# Nanobody mutations at a helix and strand surface of a bacterial FCP1 homology protein

A lone tyrosine sits among the charged side chains of the site studied here, on a helix just ahead of a β-strand. The target is a bacterial FCP1 homology domain-containing protein, possibly one domain of a longer chain, and the binder is a nanobody of 126 residues. None of these binders has been made or assayed; structures and binding effects alike are predictions.

Target sequence: MDKKPRRHPELDSGSSIDSRFRGNDSKEGMTKPTVLLDVDNTIFDREAVRKIEGKLIDANYGNGAGRRFRQIIEEVRKDVGWGDIKEASIRFARERGSSDYASALAVFLELPFSQYWRPHAKELVEYLAANFNLIIFSDGDDTFQKEKIEKLGLYKKAREVIISRSKIELFFGFSKKYHGKLIIIDDRPKVIEEAKRLLGNVITIWIKHGRHAQGYERVNADLETTDLKEVVQYLKSNHSKDY

Starting nanobody: EVQLVESGGGLVQAGDSLRLSCTASGRTSSIFATAWFRQAPGKEREFVSVIIAFLGKTDYADSVRGRFSISADSAKNTVYLQMNSLKPEDTAVYYCAVSLVLSKDSLSRPDVYDHWGQGTQVTVSS

Modelled complex:
Amino acid sequence: MDKKPRRHPELDSGSSIDSRFRGNDSKEGMTKPTVLLDVDNTIFDREAVRKIEGKLIDANYGNGAGRRFRQIIEEVRKDVGWGDIKEASIRFARERGSSDYASALAVFLELPFSQYWRPHAKELVEYLAANFNLIIFSDGDDTFQKEKIEKLGLYKKAREVIISRSKIELFFGFSKKYHGKLIIIDDRPKVIEEAKRLLGNVITIWIKHGRHAQGYERVNADLETTDLKEVVQYLKSNHSKDY
Amino acid sequence: EVQLVESGGGLVQAGDSLRLSCTASGRTSSIFATAWFRQAPGKEREFVSVIIAFLGKTDYADSVRGRFSISADSAKNTVYLQMNSLKPEDTAVYYCAVSLVLSKDSLSRPDVYDHWGQGTQVTVSS
């Protein structure tokens, strides 16, 4: 008999704390389809931001520093399995004879994220938040993605934010976690392909943008587009039929 | 994986102050929210306070609002609960818990938390 804390919602129902969270939409959207929305190169122009990262490091540390920082990120990726920008900042500072990693890390955390929304991305997010169970589903470094999610205000719009090191590994649990039809919106062909294969009954929307789309002619998604307005139009046209 | 260790519990008199610590180890950068819960003998576990450090947001149960303060030291991977003006009804085992998903579900519910500490006893005598 487990006397550890109960995790039943009814055990919290009498708490005044629940009234501060009265905006919980789970009761109103019991059968709403779930949208798993990618961020980088789907609603946020990660490629454009990447071009200025090196220049900003150069401005603070001298010519070539940005290229060296990029090399260090790749070394970290080999060592720990992902591009950990805090670890990269520590290594960058150390090889320059410094323990001050915070200066380099700040370049990434203080990027002008809000200037790099893709065209019509805000409209798409507003539409999804209003009409679906919206989940932000992103790969990347925990610290960098948290800063991006905060600066773009995505945590205010989404029901959940999931930062993963591998999206495909999480698909195995999603049919158990999310009820009803799943919709995946992502720029990465492999994510779209594996979602179709692993989840079965899923609507897949491939955003053809940037480096991840290169070399793929077709992904066999339910919608393939370069234009986020077309995503909104597609979902509006199909919303009563798919539900 | 994330592991949590609470410390700072003890026996105090009514009106005293006490500070609890919750130190995280492992992939601590994956933590979205850290909360304190408490469980008195014969009662259900109840919400005390929560912090979402990267957003600068905190919240409190009404029974502790104004007396308790939650804060974070990200350099030490530690969340603190400063408990002032302690009352005998604050006597409980205090648990810290973390959520690895940022969710709009009520953060006062224990089922939204993924990892829990072992607990630290706080006893307030009159």

Numbering runs sequentially along each chain and follows no antibody scheme. The tyrosine is target Y155, and the strand spans target E160 to I163. In the starting model, the nanobody's CDR1 meets target D142, K146, I163 and R165, CDR2 covers K146, E150 and Y155, and CDR3 runs alongside the strand. All mutations are in the nanobody. Each candidate is compared with the parent sequence, meaning the best design at that point.

## The target strand and the CDR1 contacts

In the V101→F variant, predicted recognition of the target is far poorer than in the parent sequence. V101 of CDR3 packs against target E160 and I162, whereas the phenylalanine variant has no reliable modelled pose. A plausible inference is that the ring is too bulky for a spot where the loop lies close to the strand.

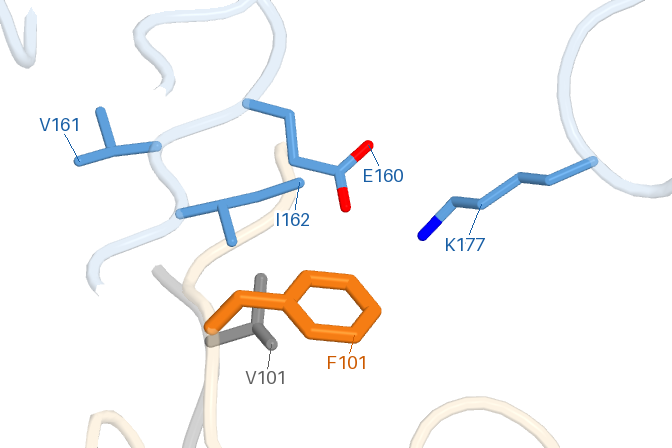
V101→F beside target E160, V161, I162 and K177, with the old side chain in gray, the new one in orange and target residues in blue. In every panel, a dashed line is a polar contact in that particular model; a bond that most other predictions lack is treated as absent in the text.

Under S29→Q + S30→N, computed binding to the target is much worse. In CDR1, S29 packs against and hydrogen-bonds to target D142, and also makes a backbone hydrogen bond with K146. Its neighbor S30 only grazes those residues. The variant cannot be placed with confidence. Longer amides may not fit where serine's short hydroxyl reaches the carboxylate, although the two mutations cannot be judged separately.

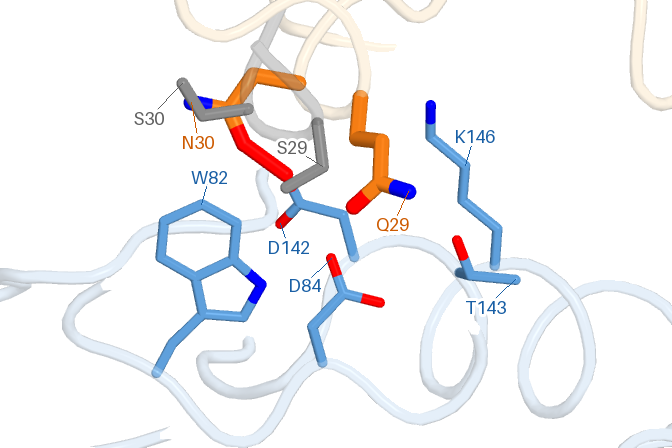
S29→Q + S30→N near target D142, T143 and K146.

For the V101→I variant, the predicted strength of binding persists at about the same level. The pose shifts, but isoleucine rests on target E160 and I162 just as valine does. It keeps the β-branched shape that suits an extended backbone, and its extra carbon finds no new partner. The parent sequence retains valine.

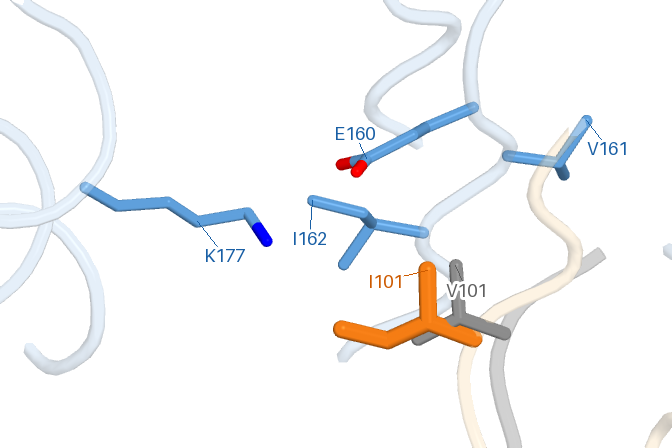
V101→I beside target E160, V161, I162 and K177.

## CDR3 and the surrounding hydrophobic contacts

Taken alone, the D105→S variant is predicted to bind the target far less tightly than the parent sequence. D105 of CDR3 lies near target E160, so removing its negative charge might be expected to relieve repulsion. Instead, no dependable pose emerges. The contacts do not explain this result; the aspartate may help to shape the loop.

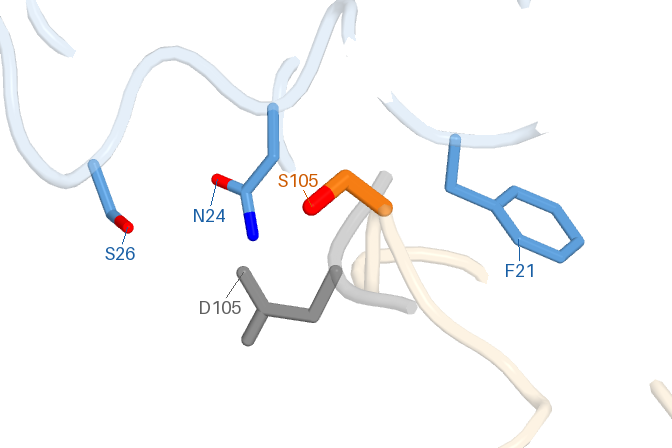
D105→S, with the variant laid onto the earlier pose, near target F21, N24 and S26.

It would seem that R109→L leaves predicted affinity about where it was. R109 of CDR3 brushes target P9 and N24, and in a shifted pose the leucine brushes H8 and P9. Neither side chain engages the target closely, which probably explains why trading a charge for a hydrophobic group matters so little. The mutation is not carried forward.

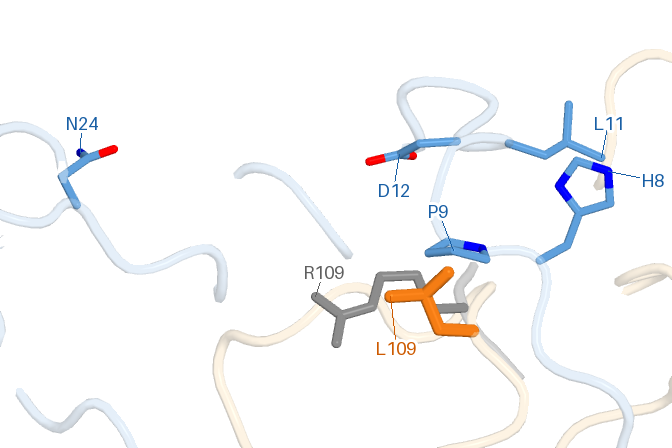
R109→L near target H8, P9 and N24.

Should F32→D + D111→W be adopted, the target is expected to be held much more weakly. F32 of CDR1 packs on target K146 and I163, while D111 of CDR3 makes only glancing contact with R7 and P9. The variant yields no trustworthy pose. Aspartate could in principle pair with a lysine, but it is a poor cover for the nonpolar surface of I163. The bulky tryptophan may equally be responsible.

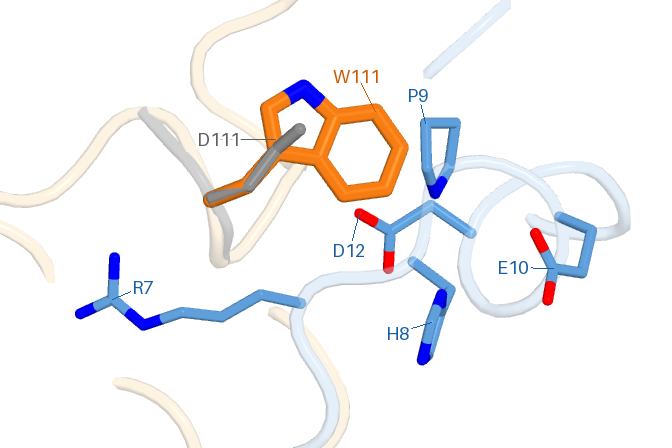
D111→W, with the variant laid onto the earlier pose, near target R7, H8 and P9.

In the S30→P + D111→F variant, modelled recognition of the target is far poorer than in the parent sequence. Both original residues are peripheral, nanobody S30 beside target D142 and K146, and nanobody D111 beside target R7 and P9, yet the variant's placement is uncertain. Proline removes a backbone NH and restricts CDR1 between two hydrogen-bonding residues, while phenylalanine removes a charge from CDR3. Either could disturb its loop.

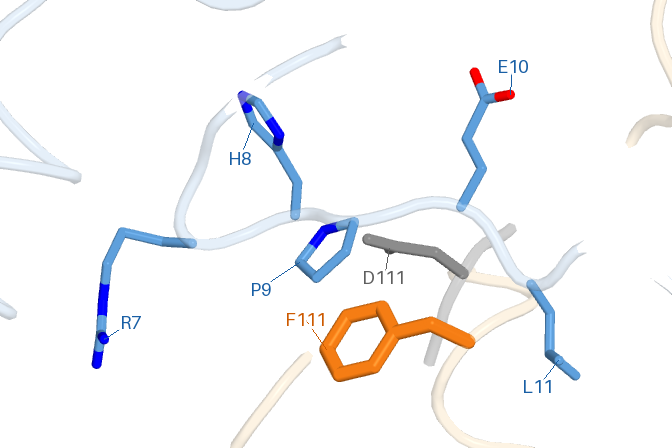
D111→F near target R7, H8, P9 and E10.

Under F54→I + D111→Y, predicted binding is much worse. F54 of CDR2 lies against target K146, and a flat ring suits the long aliphatic stem of lysine. Isoleucine lacks that face, and no reliable pose is found. This candidate also shares with the previous two an aromatic replacement of the lightly contacting D111. That casts suspicion on the position, but each case includes a second mutation, so the cause stays open.

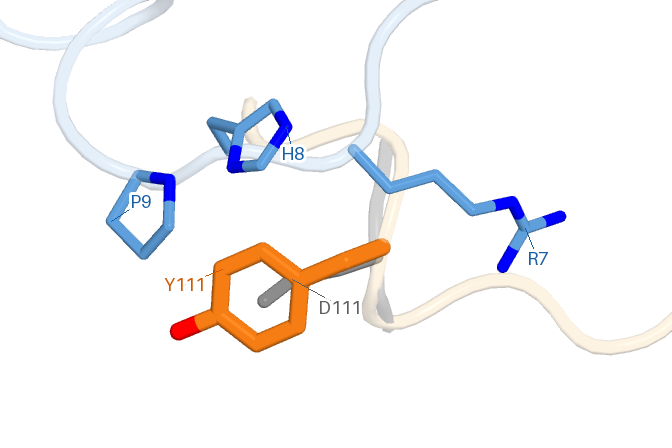
D111→Y, with the variant laid onto the earlier pose, near target R7, H8 and P9.

For the L102→I + Y113→F variant, the computed strength of binding shrinks sharply. L102 of CDR3 packs on target Y155 and V161 and forms a backbone-to-backbone hydrogen bond with V161. Nanobody Y113 only skims target R7. These conservative mutations leave no well-defined pose. Moving the branch nearer the backbone at 102 may crowd the pairing with the strand, though the lost hydroxyl at 113 could also matter. The starting nanobody remains the parent sequence.

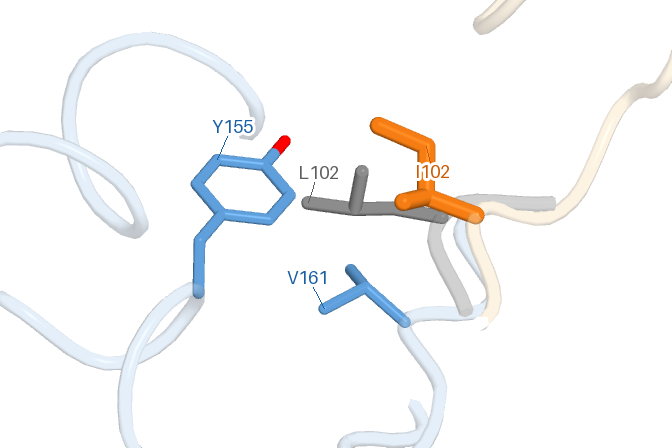
L102→I beside target Y155 and V161.

## The CDR3 segment facing target R159 and E160

Taken alone, the S106→R variant may well bind the target more tightly than the parent sequence, according to the prediction. S106 has no consistent target contact, whereas arginine reaches target E160 and forms a salt bridge, at the price of approaching the like-charged R159. The pose shifts, and nanobody D105 is no longer close to E160. Replacing an acid–acid encounter with a complementary pair plausibly contributes to the gain. This candidate becomes the parent sequence.

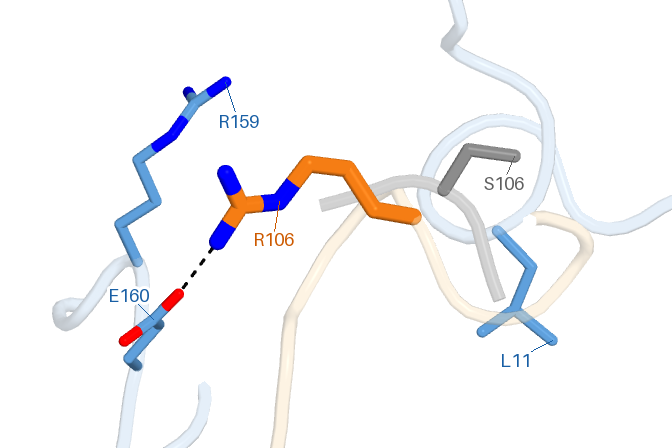
S106→R, with the old binder laid onto the new pose, near target L11, R159 and E160.

It would seem that R109→D leaves modelled affinity roughly unchanged. Position 109 has no steady target contact before or after the charge reversal. In the altered pose, nanobody R106 loses both its salt bridge to target E160 and its proximity to R159. The two losses may offset each other, or that particular bridge may be dispensable. R109 stays.

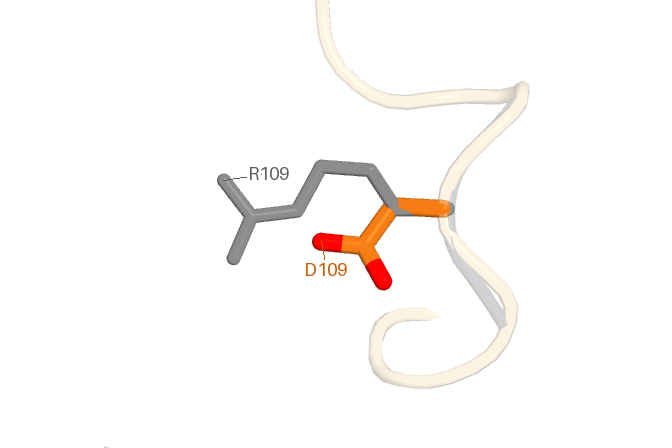
R109→D, with the old binder laid onto the new pose and no target residue near enough to be drawn.

Should V101→I be adopted in the parent sequence that now carries R106, the target is predicted to be held more weakly. Isoleucine again packs on target E160 and I162, as valine does, and the pose again moves. The contacts do not show why a previously neutral mutation now costs something. The repositioned loop may have less room for the extra carbon, and valine is kept.

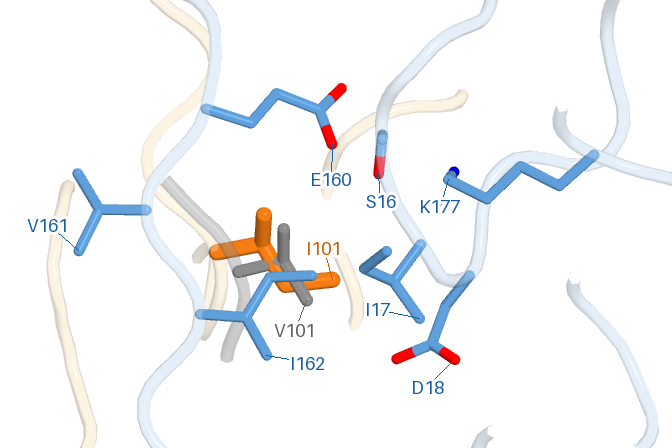
V101→I among target I17, E160, V161, I162 and K177.

In the L107→R variant, computed recognition of the target is about equal to that of the parent sequence. Neither leucine nor arginine makes a lasting target contact here. As the pose adjusts, nanobody F54 gains packing against target E150, and R106 loses its salt bridge with E160. Once more the bridge disappears without an evident penalty. The mutation is set aside.

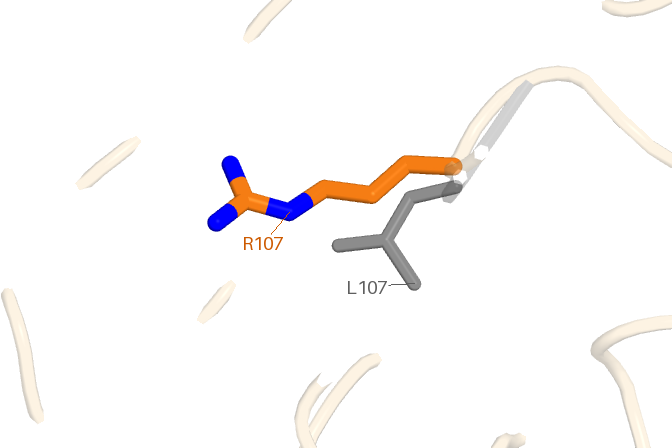
L107→R, with the old binder laid onto the new pose and no target residue near enough to be drawn.

Under S108→G, predicted binding to the target is better. Neither residue contacts the target steadily, so the effect is probably indirect: glycine permits backbone angles that are costly for serine and may let CDR3 settle. In the new pose, nanobody R106 packs against target R159, while nanobody R65 comes near the like-charged target R7. G108 joins R106 in the parent sequence.

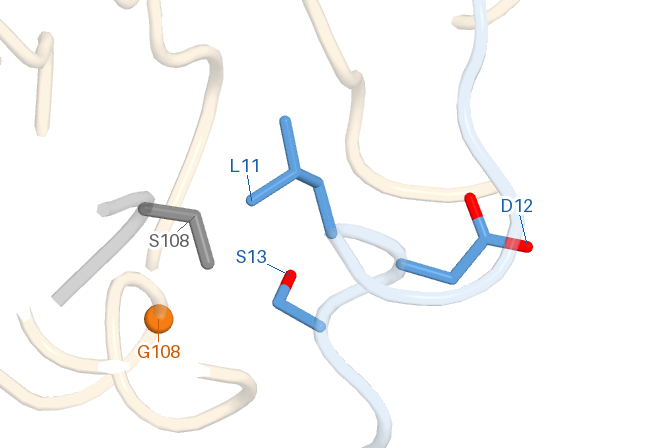
S108→G near target L11, D12 and S13.

## The surface between target K146 and Y155

For the F32→M + L102→Y variant, the predicted strength of binding grows. In the parent sequence, F32 packs on target K146, V161 and I163; the flexible, nonpolar methionine keeps K146 and I163 but gives up V161. L102 at this stage contacts only target V161. Tyrosine preserves that packing and the backbone hydrogen bond, extends over Y155 and E160, and hydrogen-bonds to the backbone of Y155.

The pose also shifts. Nanobody F54 now reaches target Y155, and nanobody D105 forms a salt bridge with target R159. The R65 approach to R7 and the R106 packing on R159 both disappear. Tyrosine's wider contact is an attractive explanation, but no candidate separates it from the methionine. Both mutations are kept.

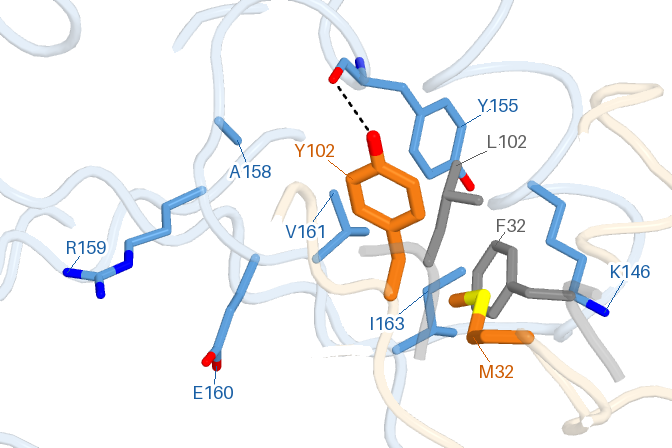
F32→M + L102→Y among target K146, Y155, E160, V161 and I163.

## What the target wants from a binder

The best design overall carries F32→M + L102→Y + S106→R + S108→G. Its interface is modelled with confidence, and its predicted binding is far better than that of the starting nanobody.

Final nanobody: EVQLVESGGGLVQAGDSLRLSCTASGRTSSIMATAWFRQAPGKEREFVSVIIAFLGKTDYADSVRGRFSISADSAKNTVYLQMNSLKPEDTAVYYCAVSLVYSKDRLGRPDVYDHWGQGTQVTVSS

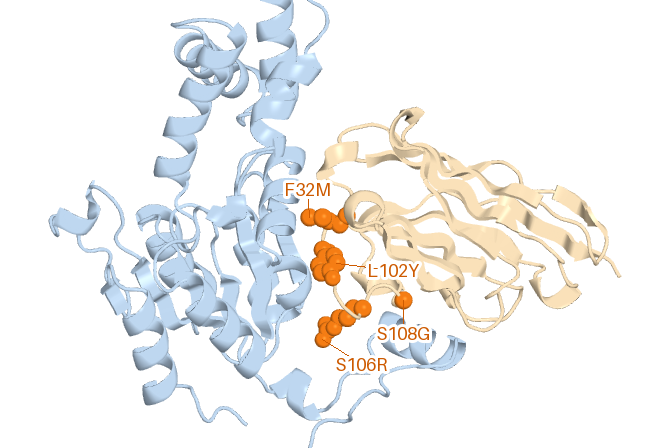
The whole final complex, with the target in pale blue, the nanobody in pale orange and the side chains that differ from the start as orange spheres.

The predictions favor a CDR3 that hydrogen-bonds along the target backbone, through nanobody position 102 to V161 and through K104 to K156 and R159. Position 101 is best served by compact valine against target E160 and I162. At 102, tyrosine, introduced together with M32, supplies a ring and a hydroxyl that suit the surface around target Y155.

Across the helices, the favored design places nonpolar side chains at nanobody positions 32, 54 and 55, covering target K146, E150, Y155 and I163. Target D142 is met by a salt bridge from nanobody R27, the small hydroxyl of S29 and a backbone hydrogen bond from S30. At the other edge, the predictions favor aspartate at 105, arginine at 106 and glycine at 108. D105 ends up paired with target R159, and R106 with target D25 instead of E160, so the arginine's value seems not to depend on a single partner.

The clearest mutations to avoid are phenylalanine at 101 and serine at 105, and isoleucine at 101 is neutral at best. Paired results also argue for caution with longer side chains at 29 and 30, proline at 30, an acid at 32, isoleucine at 54 or 102, aromatics at 111 and loss of the hydroxyl at 113. The mutations tried at 107 and 109 bring no predicted benefit.